A tryptophan on a helix of the target, a sigma factor from Micromonosporaceae, is the landmark of a site that spans several helices and an N-terminal loop. The binder is a nanobody of 120 residues. All structures and effects on binding described here come from computation, and none has been tested by experiment.

Target sequence: MTDRYPAPPEGFADFVTARSAALLRSAWLLTGDAGRAEDLLQTVLAGAWRRWSTVVAAGHPEAYLRRALFTTYVSWWRRPVAGRVPGRHATGGHRTR

Starting nanobody: QVKLQQSGGGLVQPGGSLRLSCAASESIFVLSSMGWYRQAPGNQRELVATIGFFGYANYADSVKGRFTISRDNAKNTVYLQMNNLEPGDTAVYYCNLGVRGPGGDKYGYWGQGTQVTVSS

Predicted starting complex, target first:
């Protein structure tokens, strides 16, 4: 039984290739680690794949992806990591868990 | 259907070098990771190296400093440069392609295997 992954949306692969260095740098600035930056970017791109035509029609796909990098990164940091103590400095307006 | 065609193995003396290649049958690399695994007789298949679409590479501790993975996205090909080979590197080497689909679905493909033999 052979699985074939679906074809990417029209224009998606070309856009990603053209913007990959800038997007990866944005991910690196968030994560501080090259492996985590690539994981973050690939996660965001897999999500954007599903709604690519809508993202492009809205007119600002790079801005959408940069926002998605940030929001996904924040979601990752809210998850417990073994031995990690939850944040201490956001008491006023502290984000919920 | 994605097919992976491997080449570049063979017999080499200790201290020698080999370069493995693995070409994918179609352009598939946007959300992908490629890599090399190896399996010696009687052992489980073990990771040697991986490289993501954006170029981040990981290596097994046993090959760090001696092996280099690279990819040429224009040619849909991954390479493993193996330097300073040791008898313990003797194994069948398998190319792997991992692809993320929409929503994070995962698809995996394997090459046919290439024998690497390091002997005195």
């Amino acid at each position: 039984m052979t699985d074939r992954y679906p074809a990417p949306p029209e224009g998606f692969a070309d856009f990603v290739t053209a913007r990959s260095a800038a997007l990866l740098r944005s991910a690196w600035l968030l994560t501080g680690d090259a492996g985590r930056a690539e994981d973050l970017l690939q996660t965001v791109l897999a999500g954007a794949w599903r709604r690519w035509s809508t993202v492009v029609a809205a007119g600002h796909p790079e801005a959408y992806l940069r926002r998605a990098l940030f929001t996904t990164y924040v979601s990752w940091w809210r998850r417990p990591v073994a031995g990690r103590v939850p944040g201490r400095h956001a008491t006023g307006g502290h984000r919920t868990r | 259907q994605v097919k992976l065609q491997q080449s570049g193995g063979g017999l080499v003396q200790p201290g020698g070098s080999l370069r493995l290649s693995c070409a994918a049958s179609e352009s598939i690399f946007v959300l992908s990771s490629m890599g090399w695994y190896r399996q010696a007789p009687g052992n489980q298949r073990e990771l040697v190296a991986t490289i993501g679409f954006f170029g981040y590479a990981n290596y097994a501790d046993s090959v760090k400093g001696r092996f280099t993975i690279s990819r040429d996205n224009a040619k849909n090909t991954v390479y493993l440069q193996m330097n300073n080979l040791e008898p313990g590197d003797t194994a069948v080497y398998y190319c792997n392609l991992g692809v993320r689909g929409p929503g994070g679905d995962k698809y995996g493909y394997w090459g046919q295997g290439t024998q690497v033999t390091v002997s005195s």

Numbering runs sequentially along each chain and follows no antibody scheme. Every change is made in the binder, whose three binding loops are CDR1, CDR2 and CDR3.

## Variant 1: positions 28 and 31

CDR1 is changed by Ile28→Leu and Leu31→Met. Ile28 makes no lasting contact, while Leu31 rests against target Gln42, Leu45, Ala46 and Trp49. No net effect on binding is predicted, and the starting design stays.

Leu28 is also free of the target. Met31 keeps its neighbors except Gln42, suggesting that a flexible hydrophobic chain can serve this patch. Elsewhere, binder Phe29 reaches target Val16, and binder Tyr56 loses its backbone hydrogen bond to target Glu38.

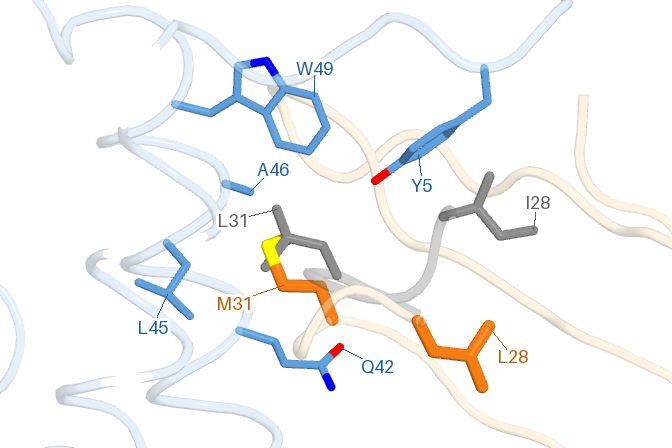
Leu31→Met and Ile28→Leu near target Tyr5, Gln42, Leu45, Ala46 and Trp49, with old side chains gray, new ones orange and target residues blue. Throughout, dashed lines are the polar contacts of just the one model drawn; the text counts only contacts that most of the models share.

## Variant 2: positions 107 and 109

Tyr107→Phe and Tyr109→Gln alter CDR3. Tyr107 lies along target Arg4, Tyr5 and Pro6, while Tyr109 touches Tyr5 and hydrogen-bonds to the backbone of Asp3 and Tyr5. This binder is predicted to underperform the starting design and is dropped.

No reliable binding pose emerges. Losing a hydroxyl at 107 or a ring at 109 may loosen the hold on the target's N-terminal loop.

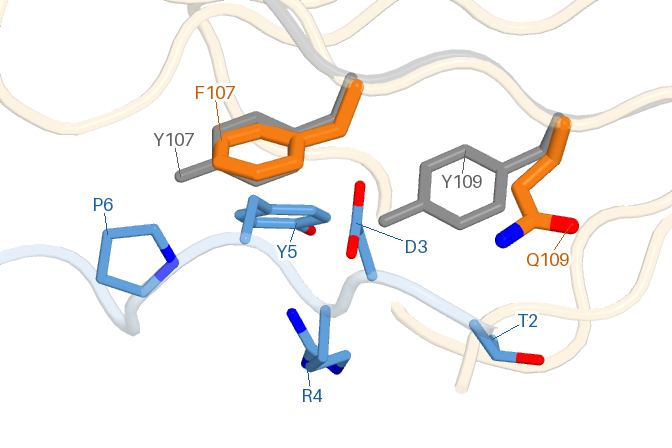
Tyr107→Phe and Tyr109→Gln, laid onto the earlier design's pose, beside target Thr2 to Pro6.

## Variant 3: positions 56 and 104

The changes are Tyr56→Arg in CDR2 and Gly104→Tyr in CDR3. Tyr56 covers target Ala34 and Gly35, its backbone bonded to Glu38, and Gly104 grazes Ala46. The result is a looser binder in the prediction, so the starting design remains.

The complex cannot be modeled with confidence. Arginine may suit the small nonpolar surface poorly despite the nearby acid, or tyrosine may crowd the space left by glycine.

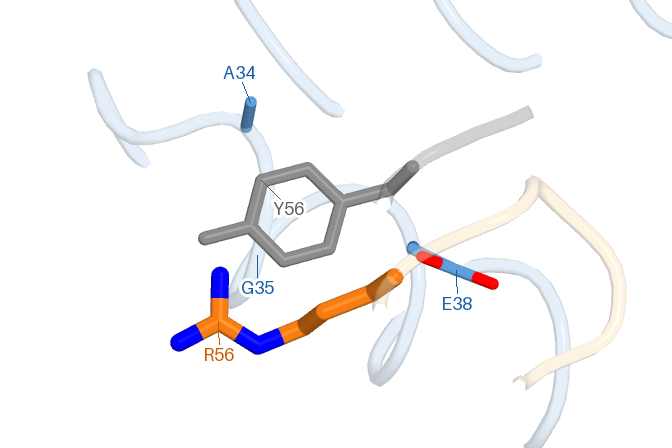
Tyr56→Arg beside target Ala34, Gly35 and Glu38.

## Variant 4: positions 98 and 103

Gly98→Asn and Gly103→Tyr replace two CDR3 glycines. Gly98 has no regular partner, and Gly103 shares a backbone-to-backbone hydrogen bond with target Ala46. The modeled variant looks like a far better binder and becomes the best design so far.

Tyr103 gives up that bond and lies against target Arg50, while Asn98 stays clear of the target. Binder Gly55 gains a backbone bond to Glu38, and binder Tyr109 reaches Thr2. An aromatic face suits arginine's flat, charged group, and replacing glycines may stiffen the loop, but neither change can be credited alone.

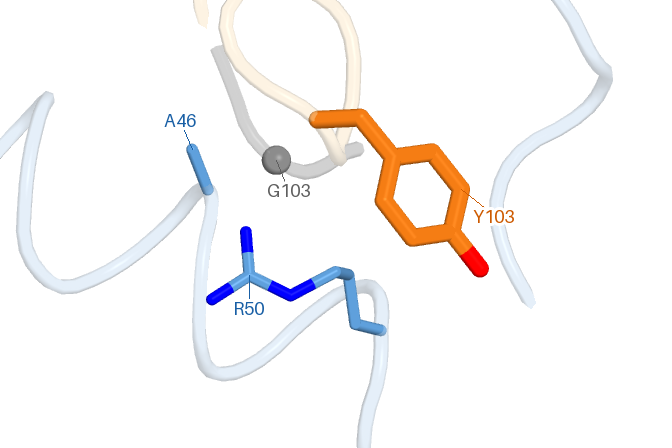
Gly103→Tyr with target Ala46 and Arg50.

## Variant 5: positions 29 and 31

Phe29→Leu and Leu31→Lys fall in CDR1. Phe29 now touches target Tyr5, Pro8 and Ala13, and Leu31 occupies its patch beside Trp49. Swap these in and the binder ends up much weaker in the prediction, so neither is kept.

Its placement on the target becomes uncertain. A charged lysine among Leu45, Ala46 and Trp49 is a plausible cause, since burying a charge is costly, though Leu29 may contribute.

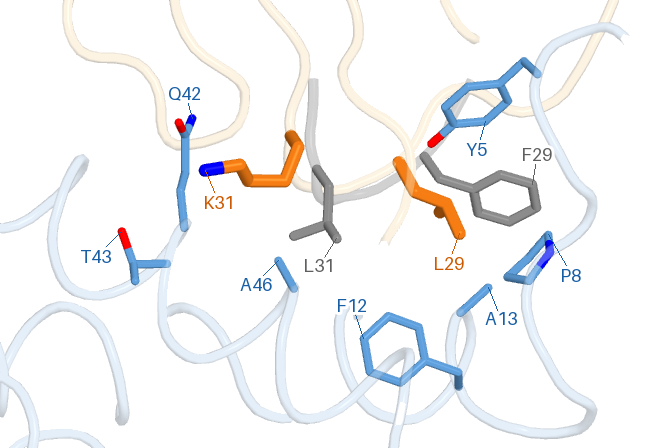
Phe29→Leu and Leu31→Lys near target Tyr5, Pro8, Ala13, Gln42 and Ala46.

## Variant 6: positions 32 and 101

Ser32→Ala in CDR1 accompanies Gly101→Phe in CDR3. The Ser32 backbone hydrogen-bonds to target Gln42, and Gly101 brushes Ala46 and Trp49. Once both changes are made, the binder is expected to grip far more loosely, and they are discarded.

Phe101 meets target Pro6 and Trp49, but Ala32 loses Gln42. Binder Pro102 shifts from Trp49 to Ala46, Leu31 leaves Gln42, and Phe54 leaves Val16. Because alanine has the same backbone as serine, the lost bond suggests displaced loops, perhaps pushed by the new ring.

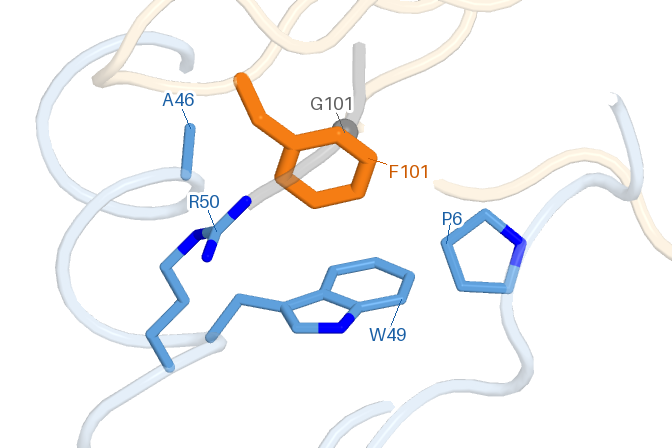
Gly101→Phe among target Pro6, Ala46, Trp49 and Arg50.

## Variant 7: positions 29 and 99

The binder is changed by Phe29→Ser and Val99→Leu. Phe29 in CDR1 contacts target Tyr5, Pro8 and Ala13, and Val99 in CDR3 also meets Tyr5. Enhanced binding is predicted, making this the best design so far.

Ser29 touches and hydrogen-bonds to Tyr5, Leu99 stays against it, and binder Arg100 adds a backbone bond to it. A closer fit around this tyrosine may outweigh the losses: binder Glu26 gives up its salt bridge with Arg4, and Tyr109 lets go of Thr2 and Asp3.

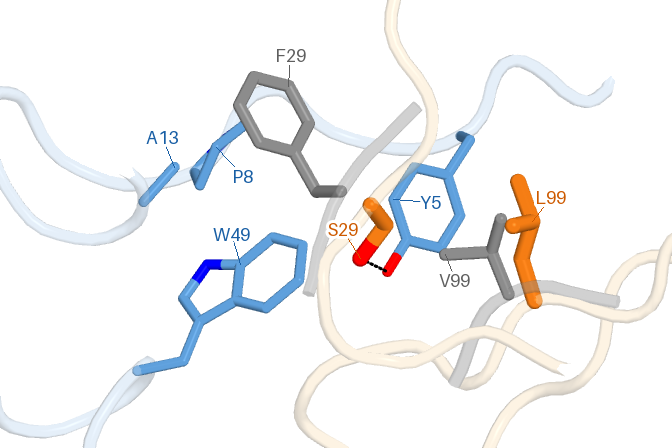
Phe29→Ser and Val99→Leu with target Tyr5, Pro8, Ala13 and Trp49.

## Variant 8: positions 33 and 105

Ser33→Thr in CDR1 and Asp105→Glu in CDR3 modify residues with no persistent target contact. This binder is predicted to outbind the best design so far and takes its place.

Thr33 only skims target Gln42, and Glu105 remains unengaged. The contacts do not explain the gain.

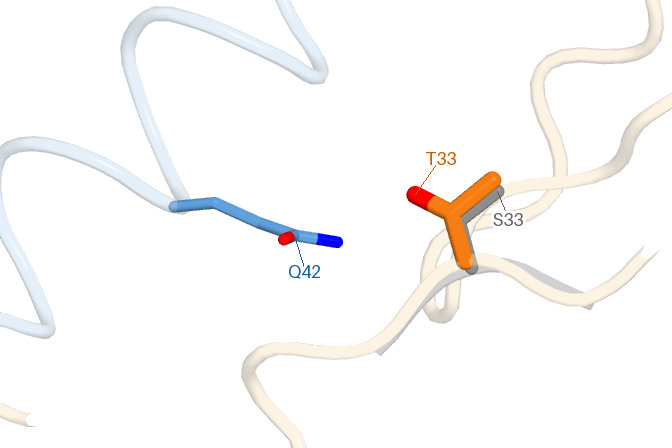
Ser33→Thr beside target Gln42.

## Variant 9: positions 54 and 56

Phe54→Leu and Tyr56→Lys are evaluated in CDR2. Phe54 nestles among target Val16, Ser20, Leu24, Glu38, Leu41, Gln42 and Leu45, and Tyr56 covers Ala34, Gly35 and Glu38. Both bond to Glu38 through their backbones. The result is a much looser binder by computation and is set aside.

Leu54 retains only Ser20 and Leu24, and Lys56 only Ala34. Both backbone bonds vanish, as does that of binder Phe53, while binder Leu31 and Ser32 lose Gln42. Leucine probably underfills the pocket between helices, although the lysine may share responsibility.

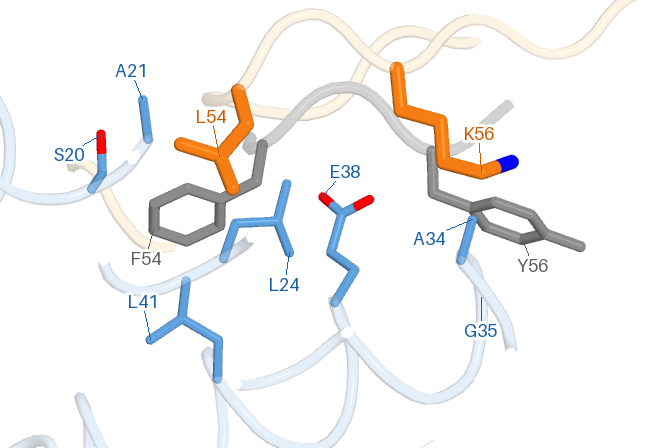
Phe54→Leu and Tyr56→Lys near target Ser20, Leu24, Ala34, Glu38 and Leu41.

## Variant 10: positions 53 and 108

Phe53→Tyr in CDR2 is paired with Gly108→Asp in CDR3. Phe53 bonds to target Glu38 through its backbone, and Gly108 has no stable contact. In the model, this variant looks neither better nor worse, and it is not adopted.

Tyr53 preserves the bond, which needs no particular side-chain group. Asp108 finds no partner, and binder Tyr107 slips off target Pro6.

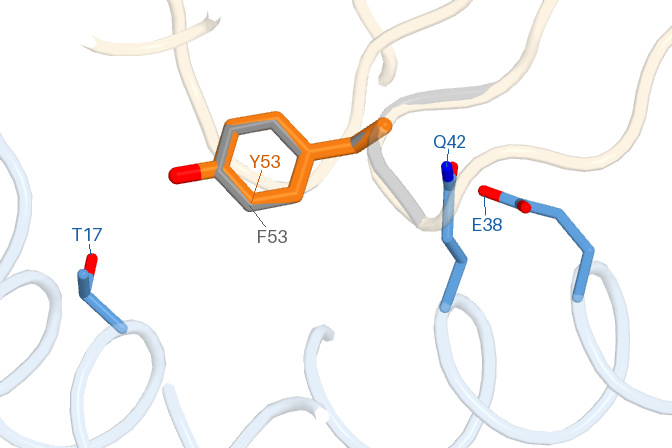
Phe53→Tyr near target Thr17, Glu38 and Gln42.

## Variant 11: positions 53 and 56

Phe53→Tyr now comes with Tyr56→Ser. Both original residues offer their backbones to target Glu38, and Tyr56 also covers Ala34 and Gly35. Swap these in and predicted binding ends up about the same, leaving the best design so far in place.

Both backbone bonds survive. Ser56 touches only Glu38, while Tyr53 adds a hydrogen bond to target Thr17. The ring at 56 seems dispensable, unless the new bond is compensating for it.

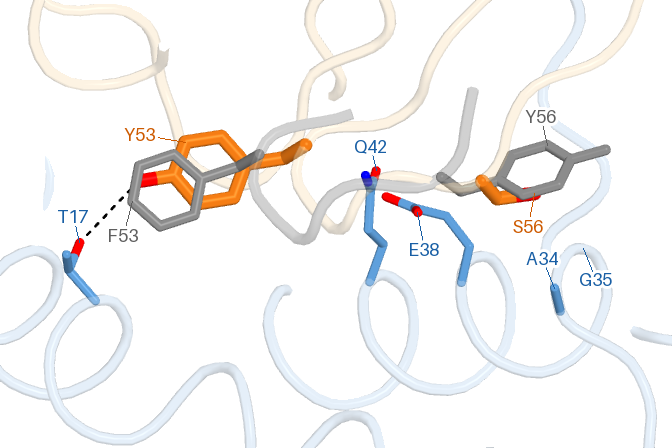
Tyr56→Ser and Phe53→Tyr with target Thr17, Ala34, Gly35 and Glu38.

## Variant 12: positions 29 and 100

Ser29→Leu and Arg100→Leu replace polar residues in CDR1 and CDR3. Ser29 hydrogen-bonds to target Tyr5, while Arg100 bonds to Thr43 and, through its backbone, to Tyr5. With both changes made, the binder is expected to grip about as tightly, and neither is carried forward.

Leu29 makes only glancing contact with Tyr5. Leu100 keeps the backbone bond and trades Thr43 for Gln42 and Ala46, so packing may offset the lost hydrogen bonds. Tolerance of Leu29 here also points toward Lys31 as the problem in variant 5.

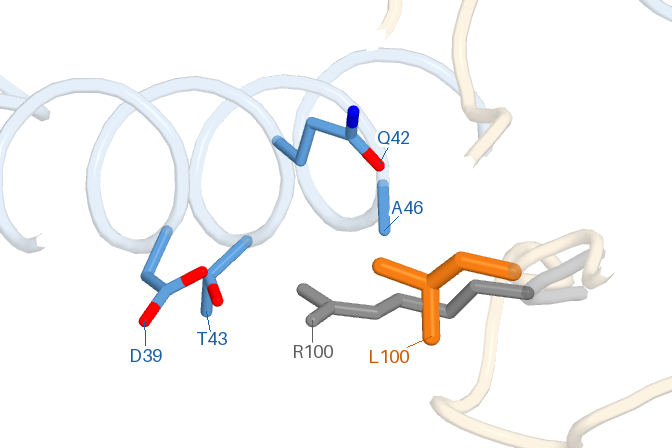
Arg100→Leu near target Asp39, Gln42, Thr43 and Ala46.

## Variant 13: positions 32 and 54

The binder is changed by Ser32→Arg and Phe54→Val. Ser32 supplies a backbone bond to target Gln42, and Phe54 fills the pocket between helices. Severe impairment is predicted, and the pair is rejected.

Arg32 scarcely reaches Gln42, and Val54 touches only Ser20, Ala21 and Leu24. Binder residues 53 to 55 lose their bonds to Glu38, and Tyr56 moves from Gly35 toward Leu24. A smaller residue at 54 again seems to unseat CDR2, though the bulky arginine may also interfere.

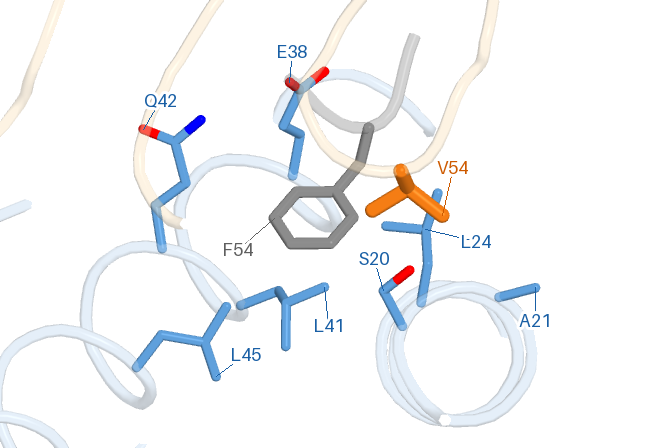
Phe54→Val among target Ser20, Ala21, Leu24, Glu38 and Leu41.

## Variant 14: positions 31 and 99

Leu31→Ile in CDR1 joins Leu99→Tyr in CDR3. Leu31 contacts target Gln42, Leu45, Ala46 and Trp49, and Leu99 leans on Tyr5. This binder is predicted to underperform the best design so far and is not retained.

Tyr99 still meets Tyr5, while Ile31 loses Gln42. Met31 lost that contact without apparent cost, so isoleucine's shape or the larger ring at 99 is a likelier explanation.

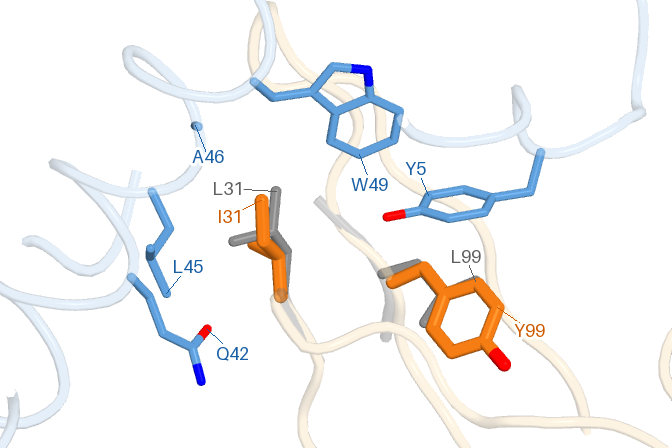
Leu31→Ile and Leu99→Tyr with target Tyr5, Gln42, Leu45, Ala46 and Trp49.

## Variant 15: positions 26 and 31

Glu26→Tyr and Leu31→Ile are evaluated in CDR1. Glu26 by now has no target partner, and Leu31 sits between Gln42 and Trp49. The resulting binder is computed to be looser, so both changes are dropped.

Tyr26 stays off the target and Ile31 again misses Gln42, although binder Pro102 gains contact with Arg50. With Ile31 common to this variant and the previous one, its branching next to the backbone may fit the patch poorly.

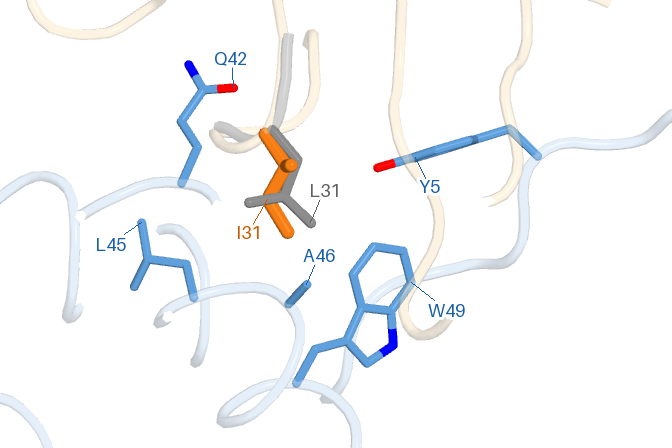
Leu31→Ile beside target Gln42, Leu45, Ala46 and Trp49.

## Variant 16: positions 30 and 54

Val30→Ile in CDR1 comes with Phe54→Tyr in CDR2. Val30 touches target Val16, which also lines the pocket around Phe54. The modeled variant looks like a far worse binder and is not kept.

Ile30 extends to Leu45, while Tyr54 keeps its backbone bond but loses Val16, Gln42 and Leu45. Binder Gly55 loses its bond to Glu38, and Tyr56 no longer rests against that residue. The hydroxyl may be unwelcome in a largely nonpolar pocket, or Ile30 may crowd the ring.

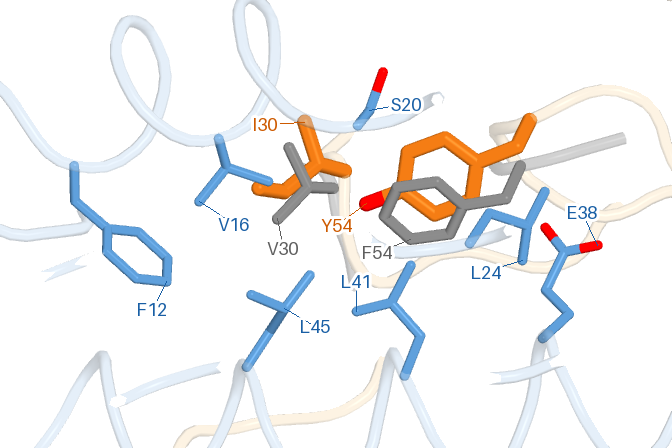
Phe54→Tyr and Val30→Ile among target Val16, Ser20, Leu24, Glu38, Leu41 and Leu45.

## What the target asks of a binder

The best design overall is variant 8, predicted to bind far better than the start. It carries Phe29→Ser, Ser33→Thr, Gly98→Asn, Val99→Leu, Gly103→Tyr and Asp105→Glu.

Final nanobody: QVKLQQSGGGLVQPGGSLRLSCAASESISVLSTMGWYRQAPGNQRELVATIGFFGYANYADSVKGRFTISRDNAKNTVYLQMNNLEPGDTAVYYCNLNLRGPYGEKYGYWGQGTQVTVSS

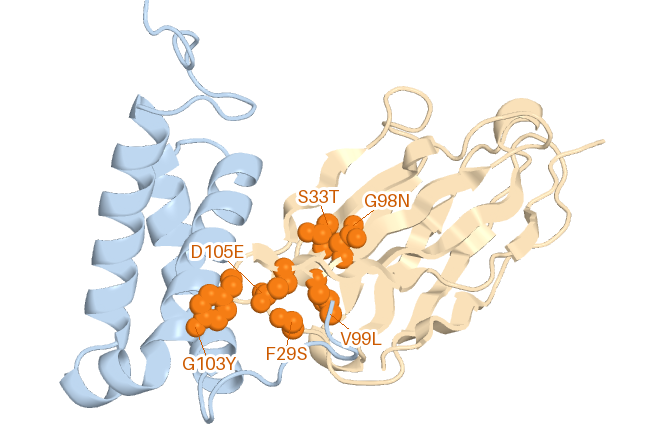
The whole final complex, with the target pale blue, the binder pale orange and side chains that differ from the start as orange spheres.

The predictions favor phenylalanine at binder position 54, filling the pocket between helices while the backbone of residues 53 to 56 bonds to target Glu38. They favor leucine, or possibly methionine, at 31 beside target Trp49, and serine at 32 by Gln42. Binder Ser29, Leu99 and Tyr107 gather around target Tyr5, and binder Tyr103 supplies an aromatic face for Arg50. Positions 29, 53 and 100 appear to allow some variety, and 56 accepts serine.

Since all changes came in pairs, the cautions are inferences. The predictions argue against smaller or hydroxyl-bearing side chains at 54, lysine or isoleucine at 31, positive charge at 56, large residues in place of Gly101 or Gly104, and replacing Tyr107 and Tyr109 together.